Mutations in a minibinder against an HTH arsR-type domain-containing protein

The target is an HTH arsR-type domain-containing protein from the Terrabacteria group.

Target sequence: MLNDNLFEVLAEPNRRTILDYLRVKECTVGEMVDLMQLSQPGVSKHLRILREAGLVSLRKEAQRHVYSLNAKPLEEIHDWLMPYRQFWTNKLDHLERLLDEDETP

Starting binder sequence: IDWPLLIEALAELEKHDPDAGALRFMVEANVRQKAARAAGLGDPDDEDLTPEQRGIRIGSFLMDFRAPFLSPQMQRVVEKYRRRRQ

This is the structural model for those sequences.
């Protein structure tokens, strides 16, 4: 079952931007601060929230603390949302047909 | 995609199908949030959000997720609405 908190975590745009960077390359806090144009306390807070939600992992690599993406919760969200693709596709097709209905009585 | 025109089309179609209103809200939330970020108004901390602002943030996220899948249909709705409006 999806965790309701996970949607709130992902709804914040800066946290999604962090995940986008981590999808490309794992990063330290300092590297993330440089990429984000946010304060270090702000980035650290987002990373903590993401880690507590299971979306990022922290590991020590020599003298570096490296954050990486954990995609498993994202896979669960994908699986939950994918059936709704057809629902909205069908809905938009219906709305399109309403526009096709001519005023030709 | 012409987002303002799509919002207008969905508002008209809402008279016939209330589900168009739900889609209109998500599109509006997405446009508003992106405009605010572009203007530098920032992203409030989680603790500072009203319930309304939280709903806007979540709605915008869900629209961002849906947009790649719905873009062909949204484009067609916009184009047909534009022609009908004259």
């Amino acid at each position: 079952m999806l965790n309701d908190n996970l949607f709130e975590v992902l709804a914040e745009p800066n946290r999604r931007t962090i995940l986008d960077y981590l999808r490309v390359k794992e990063c330290t806090v300092g590297e993330m601060v440089d990429l984000m144009q946010l304060s270090q306390p702000g980035v650290s807070k987002h990373l903590r929230i993401l880690r507590e939600a299971g979306l990022v992992s922290l590991r020590k690599e020599a003298q570096r603390h490296v954050y990486s993406l954990n995609a498993k919760p994202l896979e669960e969200i994908h699986d939950w949302l994918m059936p709704y693709r057809q629902f909205w596709t069908n809905k938009l097709d219906h709305l399109e047909r309403l526009l096709d209905e001519d005023e030709t009585p | 995609i012409d987002w303002p025109l799509l919002i207008e089309a969905l508002a008209e179609l809402e008279k016939h199908d209330p589900d168009a209103g739900a889609l209109r809200f998500m599109v509006e939330a997405n446009v508003r949030q992106k405009a605010a970020r572009a203007a530098g108004l920032g992203d409030p901390d989680d603790e500072d959000l009203t319930p309304e602002q939280r709903g806007i943030r979540i709605g915008s996220f869900l629209m961002d997720f849906r947009a790649p899948f719905l873009s062909p249909q949204m484009q067609r709705v916009v184009e047909k609405y534009r022609r009908r409006r004259q």

Every structure and change in binding described here is a prediction, not a measurement.

1. The first mutant changes the binder's Asp46 to Glu and Gln73 to Ala. Asp46, in a loop, forms a salt bridge with target Arg15, while Gln73, in helix 3, touches target Leu92. Predicted binding is about the same, so the starting binder remains the template, the best design so far. Both new side chains keep those contacts, which may explain the tolerance.

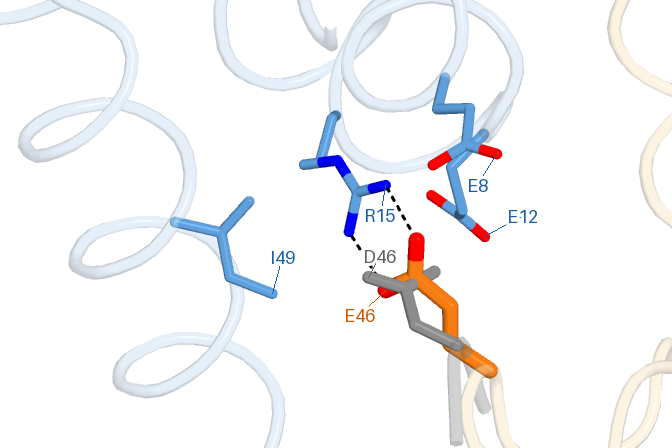
Binder Asp46 to Glu, with the old side chain gray, the new one orange and target Glu8, Glu12, Arg15 and Ile49 blue. The close-ups each come from a single predicted structure, whose polar contacts are dashed; a bond that most other predictions lack is treated as absent in the text.

2. Binder Leu41 goes to Gly and Val77 to Ile. Leu41 is a loop residue with no steady target contact, and Val77, in helix 3, meets target Glu96 and Leu99. The mutant comes out level in the prediction and is not kept. Gly41 stays off the target, while the larger Ile77 also reaches target Leu92 and Leu95, to no evident benefit.

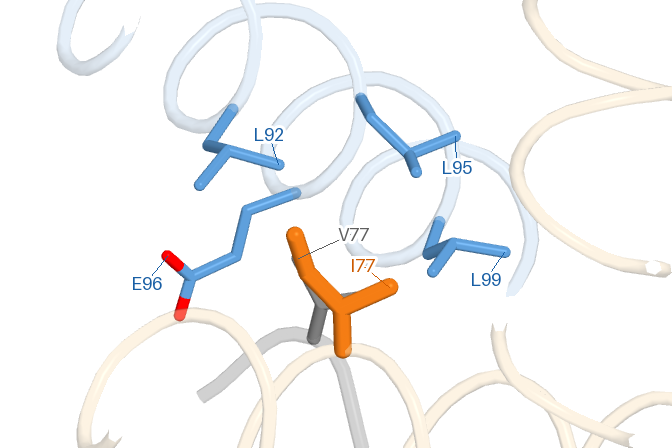
Binder Val77 to Ile, with target Leu92, Leu95, Glu96 and Leu99.

3. The binder takes Ala20 to Lys in helix 2 and Arg57 to Lys in helix 3. Ala20 rests against target Leu95, and Arg57 lies along target Ala11, Glu12 and Pro13, near the like-charged Arg15. This mutant is predicted to bind more weakly and is dropped. It cannot be placed reliably on the target, so its contacts are unknown. A long, charged lysine may fit poorly where alanine meets a leucine, but the two mutations are not separated.

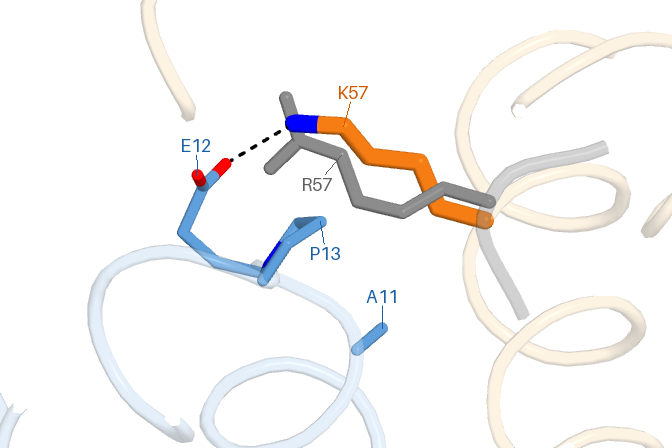
Binder Arg57 to Lys, with target Ala11, Glu12 and Pro13.

4. A single mutation, Met63 to Phe, alters a position in binder helix 3 that has no steady target contact. Predicted binding hardly moves, and the template stands. The new ring reaches target Trp88, while binder Leu13 trades target Leu98 and Leu99 for Lys91 and His94. Gains and losses may simply cancel.

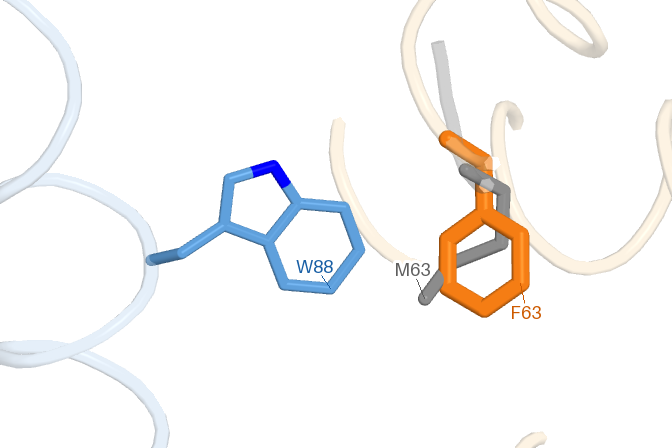
Binder Met63 to Phe, with target Trp88.

5. In binder helix 3, Leu70 goes to Ile and Arg84 to Met. Leu70 sits against target Trp88 and Leu92, and Arg84 against target Leu99. The result is a comparable predicted binder, and neither mutation is carried forward. Both replacements keep the same partners, suggesting that position 70 accepts a similar aliphatic shape and that the contact at 84 needs no charge.

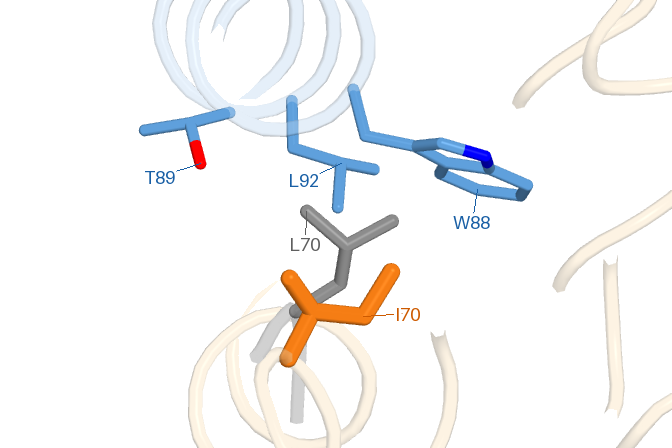
Binder Leu70 to Ile, with target Trp88, Thr89 and Leu92.

6. This mutant changes Phe61 to Ser and Arg76 to Met, both in binder helix 3. Phe61 lies among target Phe7, Leu10, Ala11 and Arg16, and Arg76 forms salt bridges with target Asp93 and Glu96. It comes out behind in the prediction and is set aside. No dependable bound arrangement emerges. Serine cannot cover a largely nonpolar patch as a ring does, and methionine cannot form salt bridges, so either loss could be responsible.

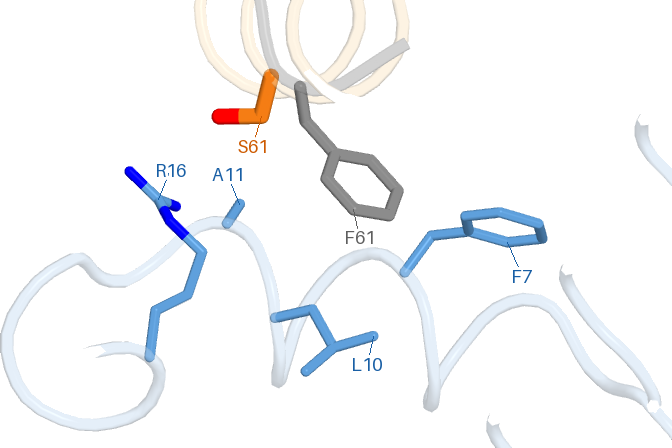
Binder Phe61 to Ser, with target Phe7, Leu10, Ala11 and Arg16.

7. Binder Asp46 goes to Glu and Arg66 to Phe. Asp46 pairs with target Arg15, and Arg66, in helix 3, touches target Trp88. The mutant is predicted to bind far more tightly and becomes the template. Glu46 keeps the salt bridge, while Phe66 settles among target Leu81, Tyr84, Arg85 and Trp88. The likely reason is that a ring fills this largely hydrophobic site and removes a positive charge near target Arg85. Glu46 brings no apparent gain in mutant 1, which supports that reading, though Phe66 is not tested alone.

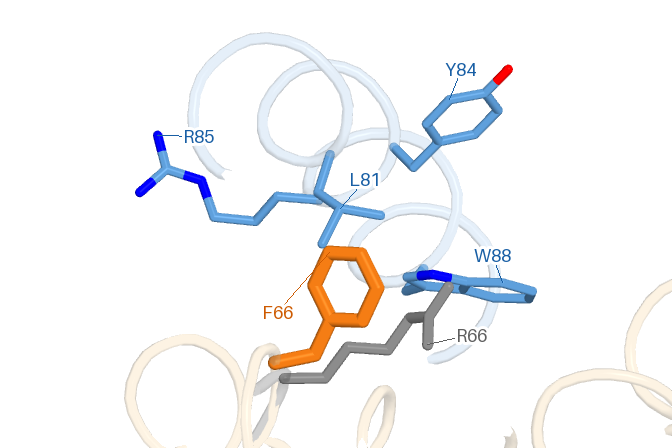
Binder Arg66 to Phe, with target Leu81, Tyr84, Arg85 and Trp88.

8. Binder helix 3 takes Leu70 to Asn and Lys80 to Arg. Leu70 contacts target Trp88 and Leu92, while Lys80 bridges to target Glu96 and Asp100 and touches Leu99. This is a much poorer predicted binder, and it is discarded. Its position on the target is too uncertain to assign contacts. Since arginine preserves the charge at 80, the likelier cause is a polar asparagine facing hydrophobic residues.

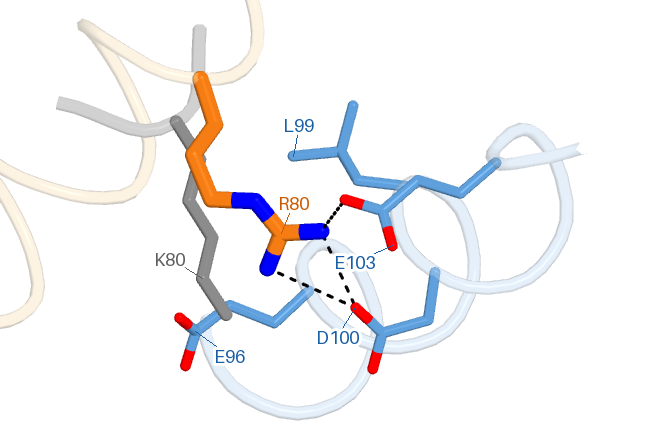
Binder Lys80 to Arg, with target Glu96, Leu99, Asp100 and Glu103.

9. The binder mutations are Asp19 to Leu and Arg57 to Glu. Asp19, in helix 2, touches target Phe87 and pairs with Lys91; in this template, Arg57 touches target Ala11 and pairs with Glu12. The prediction puts the mutant behind, so the template holds. Leu19 retains contact with target Lys91 without the salt bridge, and Glu57 meets target Ala11 and Pro13 and pairs with Arg16. The new charge pair may not repay those lost, and an acid near target Glu12 could be unfavorable.

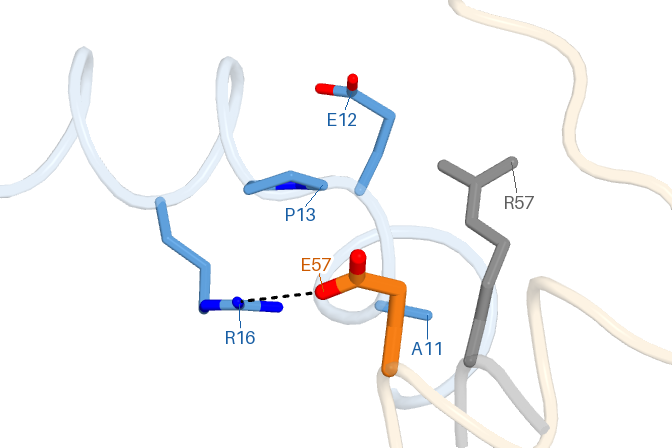
Binder Arg57 to Glu, with target Ala11, Glu12, Pro13 and Arg16.

10. Asp64 goes to Pro and Phe69 to Ala in binder helix 3. Asp64 forms a salt bridge with target Arg16, and Phe69 leans on target Met82 and Arg85. The mutant comes out far behind in the prediction and is not kept. Pro64 has no lasting target contact, and Ala69 reaches only target Arg85. The lost salt bridge, the smaller nonpolar surface and proline's tendency to disrupt a helix could all contribute.

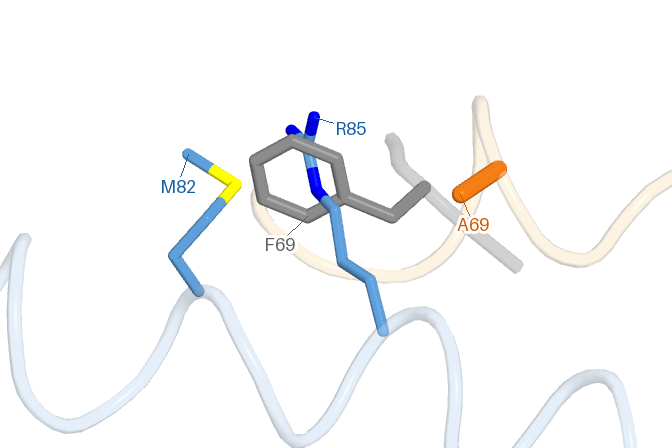
Binder Phe69 to Ala, with target Met82 and Arg85.

11. This mutant combines Ile58 to Met with Gln73 to Ala in binder helix 3. Ile58 only grazes target Phe7, Glu8 and Ala11. Gln73 touches target Leu92 and hydrogen bonds to target Asp93 and the backbone of Thr89. The pair gives a better predicted binder, which becomes the template. Met58 makes fuller contact with the same patch, while Ala73 keeps only target Leu92. Flexible methionine probably fits better than branched isoleucine, although alanine may also help by favoring the helix.

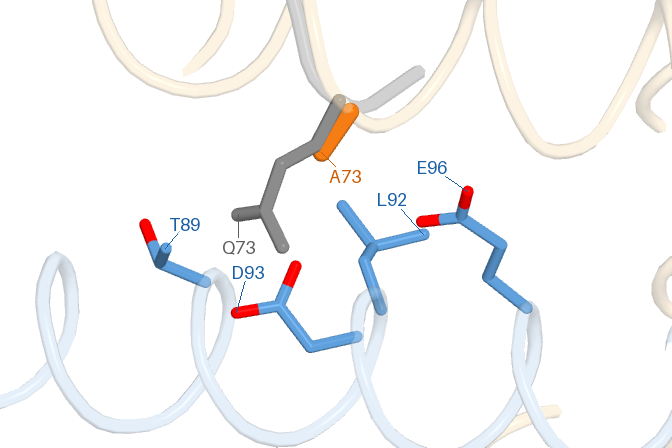
Binder Gln73 to Ala, with target Thr89, Leu92, Asp93 and Glu96.

12. Binder Asp17 goes to Tyr and Leu70 to Lys. Asp17, in a loop, pairs with target Lys91 and touches Leu95, and Leu70 lies against target Trp88, Thr89 and Leu92. Predicted to bind much more weakly, the mutant is dropped. Tyr17 gives up the old partners for target Leu98. Lys70 keeps its neighbors and adds hydrogen bonds to target Thr89 and the backbone of Arg85. These may not offset the cost of a charge in nonpolar surroundings, and the lost salt bridge may matter too.

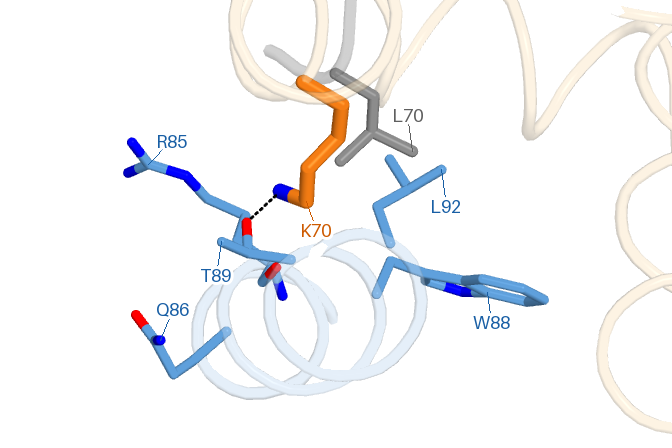
Binder Leu70 to Lys, with target Arg85, Gln86, Trp88, Thr89 and Leu92.

13. Binder Val77, which in this template touches only target Glu96, goes to Tyr. The prediction shows no real difference, and valine stays. The tyrosine spreads across target Leu92, Leu95, Glu96 and Leu99. As with isoleucine, there seems to be room here but little reward for filling it.

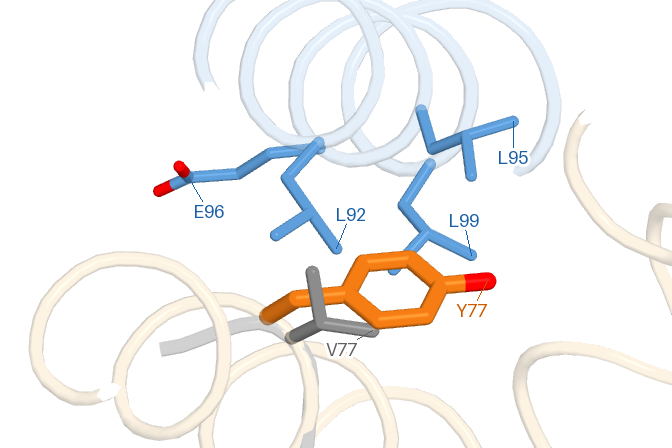
Binder Val77 to Tyr, with target Leu92, Leu95, Glu96 and Leu99.

14. The binder takes Phe66 to Asp and Leu70 to Trp. Phe66 contacts target Leu81, Tyr84, Arg85 and Trp88, and Leu70, a helical turn away, contacts target Trp88, Thr89 and Leu92. The mutant is a far poorer predicted binder, leaving the template unchanged. Asp66 makes only a salt bridge with target Arg85, and Trp70 keeps target Trp88 and Leu92. Losing the ring at 66 plausibly reverses the gain of mutant 7, though tryptophan may also be too bulky at 70.

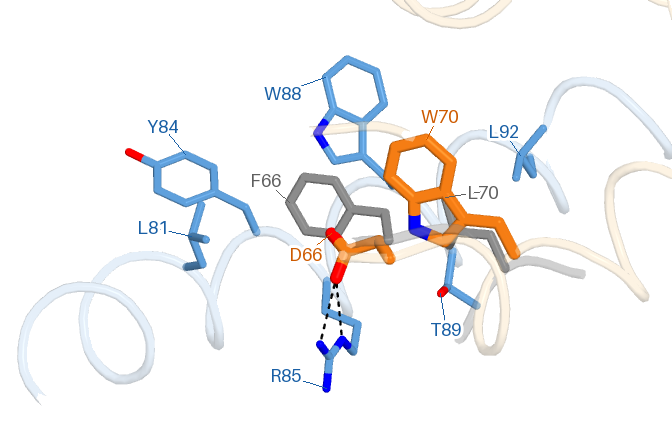
Binder Phe66 to Asp and Leu70 to Trp, with target Leu81, Tyr84, Arg85, Trp88, Thr89 and Leu92.

15. Ile1 goes to Pro at the binder's N terminus, where it has no steady contact with the target. The mutant comes out ahead in the prediction and is adopted as the template. Pro1 does not engage the target either, so the contacts do not explain the gain.

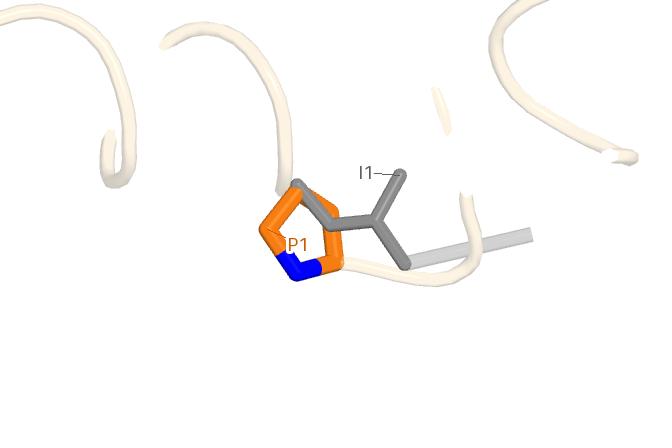
Binder Ile1 to Pro, with no target residue close enough to be drawn.

16. Binder Arg57 goes to Asn and Lys80 to Gln. Arg57 touches target Ala11 and pairs with Glu12, close to Arg15, while Lys80 touches target Leu99 and pairs with Glu96 and Asp100. Predicted binding is essentially unchanged, and the template stays. Asn57 keeps target Ala11, and Gln80 meets target Leu99 and hydrogen bonds to Asp100. These salt bridges appear dispensable, perhaps because the hydrogen bond and reduced repulsion from target Arg15 compensate.

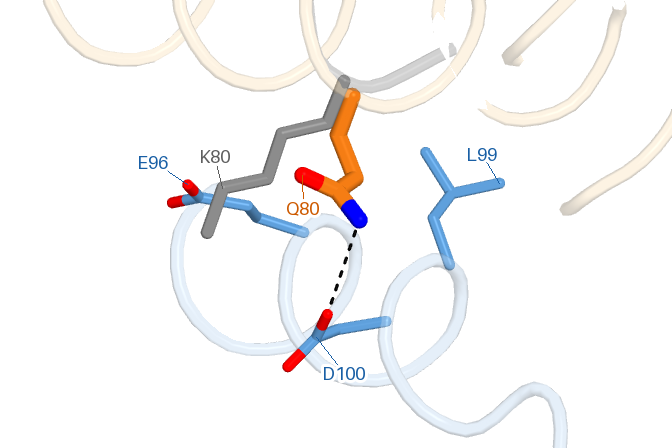
Binder Lys80 to Gln, with target Glu96, Leu99 and Asp100.

17. The binder mutations are Val77 to Ile and Arg84 to Ile. Val77 touches target Glu96, and Arg84 touches target Leu99 and hydrogen bonds to the backbone of Glu103. Mutant and template are about even in the prediction, so neither mutation is kept. Ile77 adds target Leu92 and Leu99, and Ile84 rests against target Leu99 and Glu103 without the hydrogen bond. Added nonpolar surface at this end of helix 3 again seems to count for little.

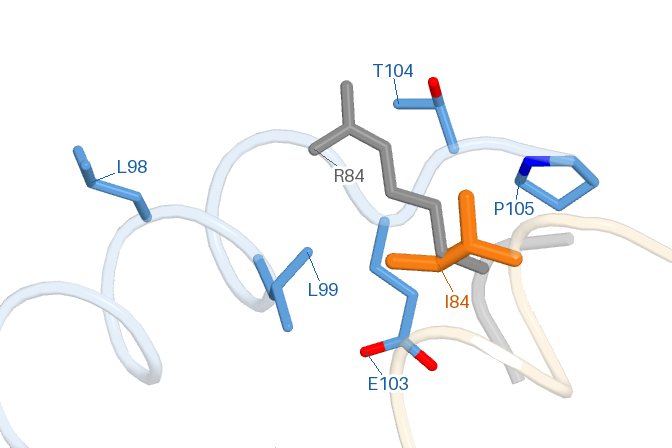
Binder Arg84 to Ile, with target Leu98, Leu99, Glu103, Thr104 and Pro105.

18. Binder Asp17 goes to Trp and Met58 to Val. Asp17 here touches target Leu95, and Met58 covers target Phe7, Glu8 and Ala11. The mutant is predicted to bind more weakly and is set aside. Trp17 shifts to target Leu98, as tyrosine does, and Val58 loses target Ala11. Binder Arg37 and Asp43 also lose hydrogen bonds to target Asn14 and His46, respectively. Either the short, branched residue at 58 or the large ring at 17 could account for the decline.

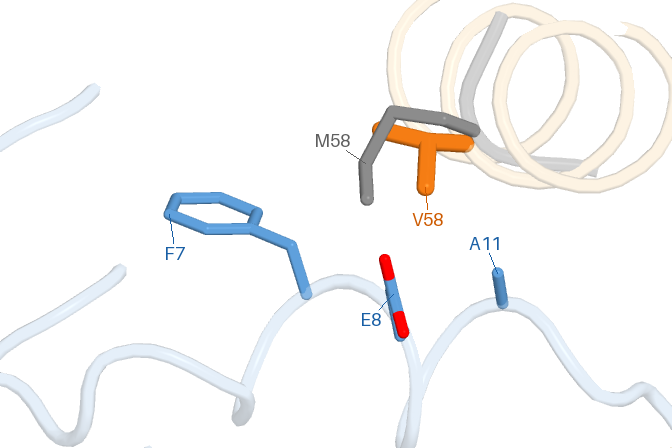
Binder Met58 to Val, with target Phe7, Glu8 and Ala11.

The best design overall is mutant 15, which carries Ile1 to Pro, Asp46 to Glu, Ile58 to Met, Arg66 to Phe and Gln73 to Ala. It is predicted to bind far more tightly than the starting binder, with a confidently modelled interface.

Final binder sequence: PDWPLLIEALAELEKHDPDAGALRFMVEANVRQKAARAAGLGDPDEEDLTPEQRGIRMGSFLMDFFAPFLSPAMQRVVEKYRRRRQ

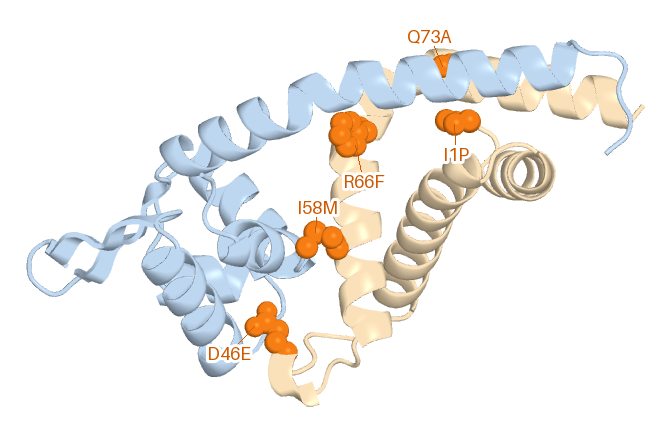
The whole final complex, with the target pale blue, the binder pale orange and the side chains that differ from the start as orange spheres.

The predictions favor a binder whose helix 3 presents a long hydrophobic face. At its center they favor Phe66, against target Leu81, Tyr84, Arg85 and Trp88, and leucine or isoleucine at binder position 70, against target Trp88 and Leu92. Binder Met58 and Phe61 cover the patch around target Phe7 and Ala11, and binder Phe69 covers target Met82 and Arg85. Around this face, the favored design keeps acids at 19, 46 and 64, opposite target Lys91, Arg15 and Arg16, and arginine at 76, opposite target Asp93 and Glu96. Most of these preferences are inferred from paired mutations. Binder Pro1 is favored on its own, for no visible reason.

Mutants fall behind in the prediction when they carry polar or charged residues at binder positions 61, 66 or 70, large rings at 17, Pro64 with Ala69, or Leu19 with Glu57, so these are the choices to avoid. Larger side chains at 63 and 77, nonpolar ones at 84 and neutral amides at 57 and 80 are tolerated but bring no predicted gain.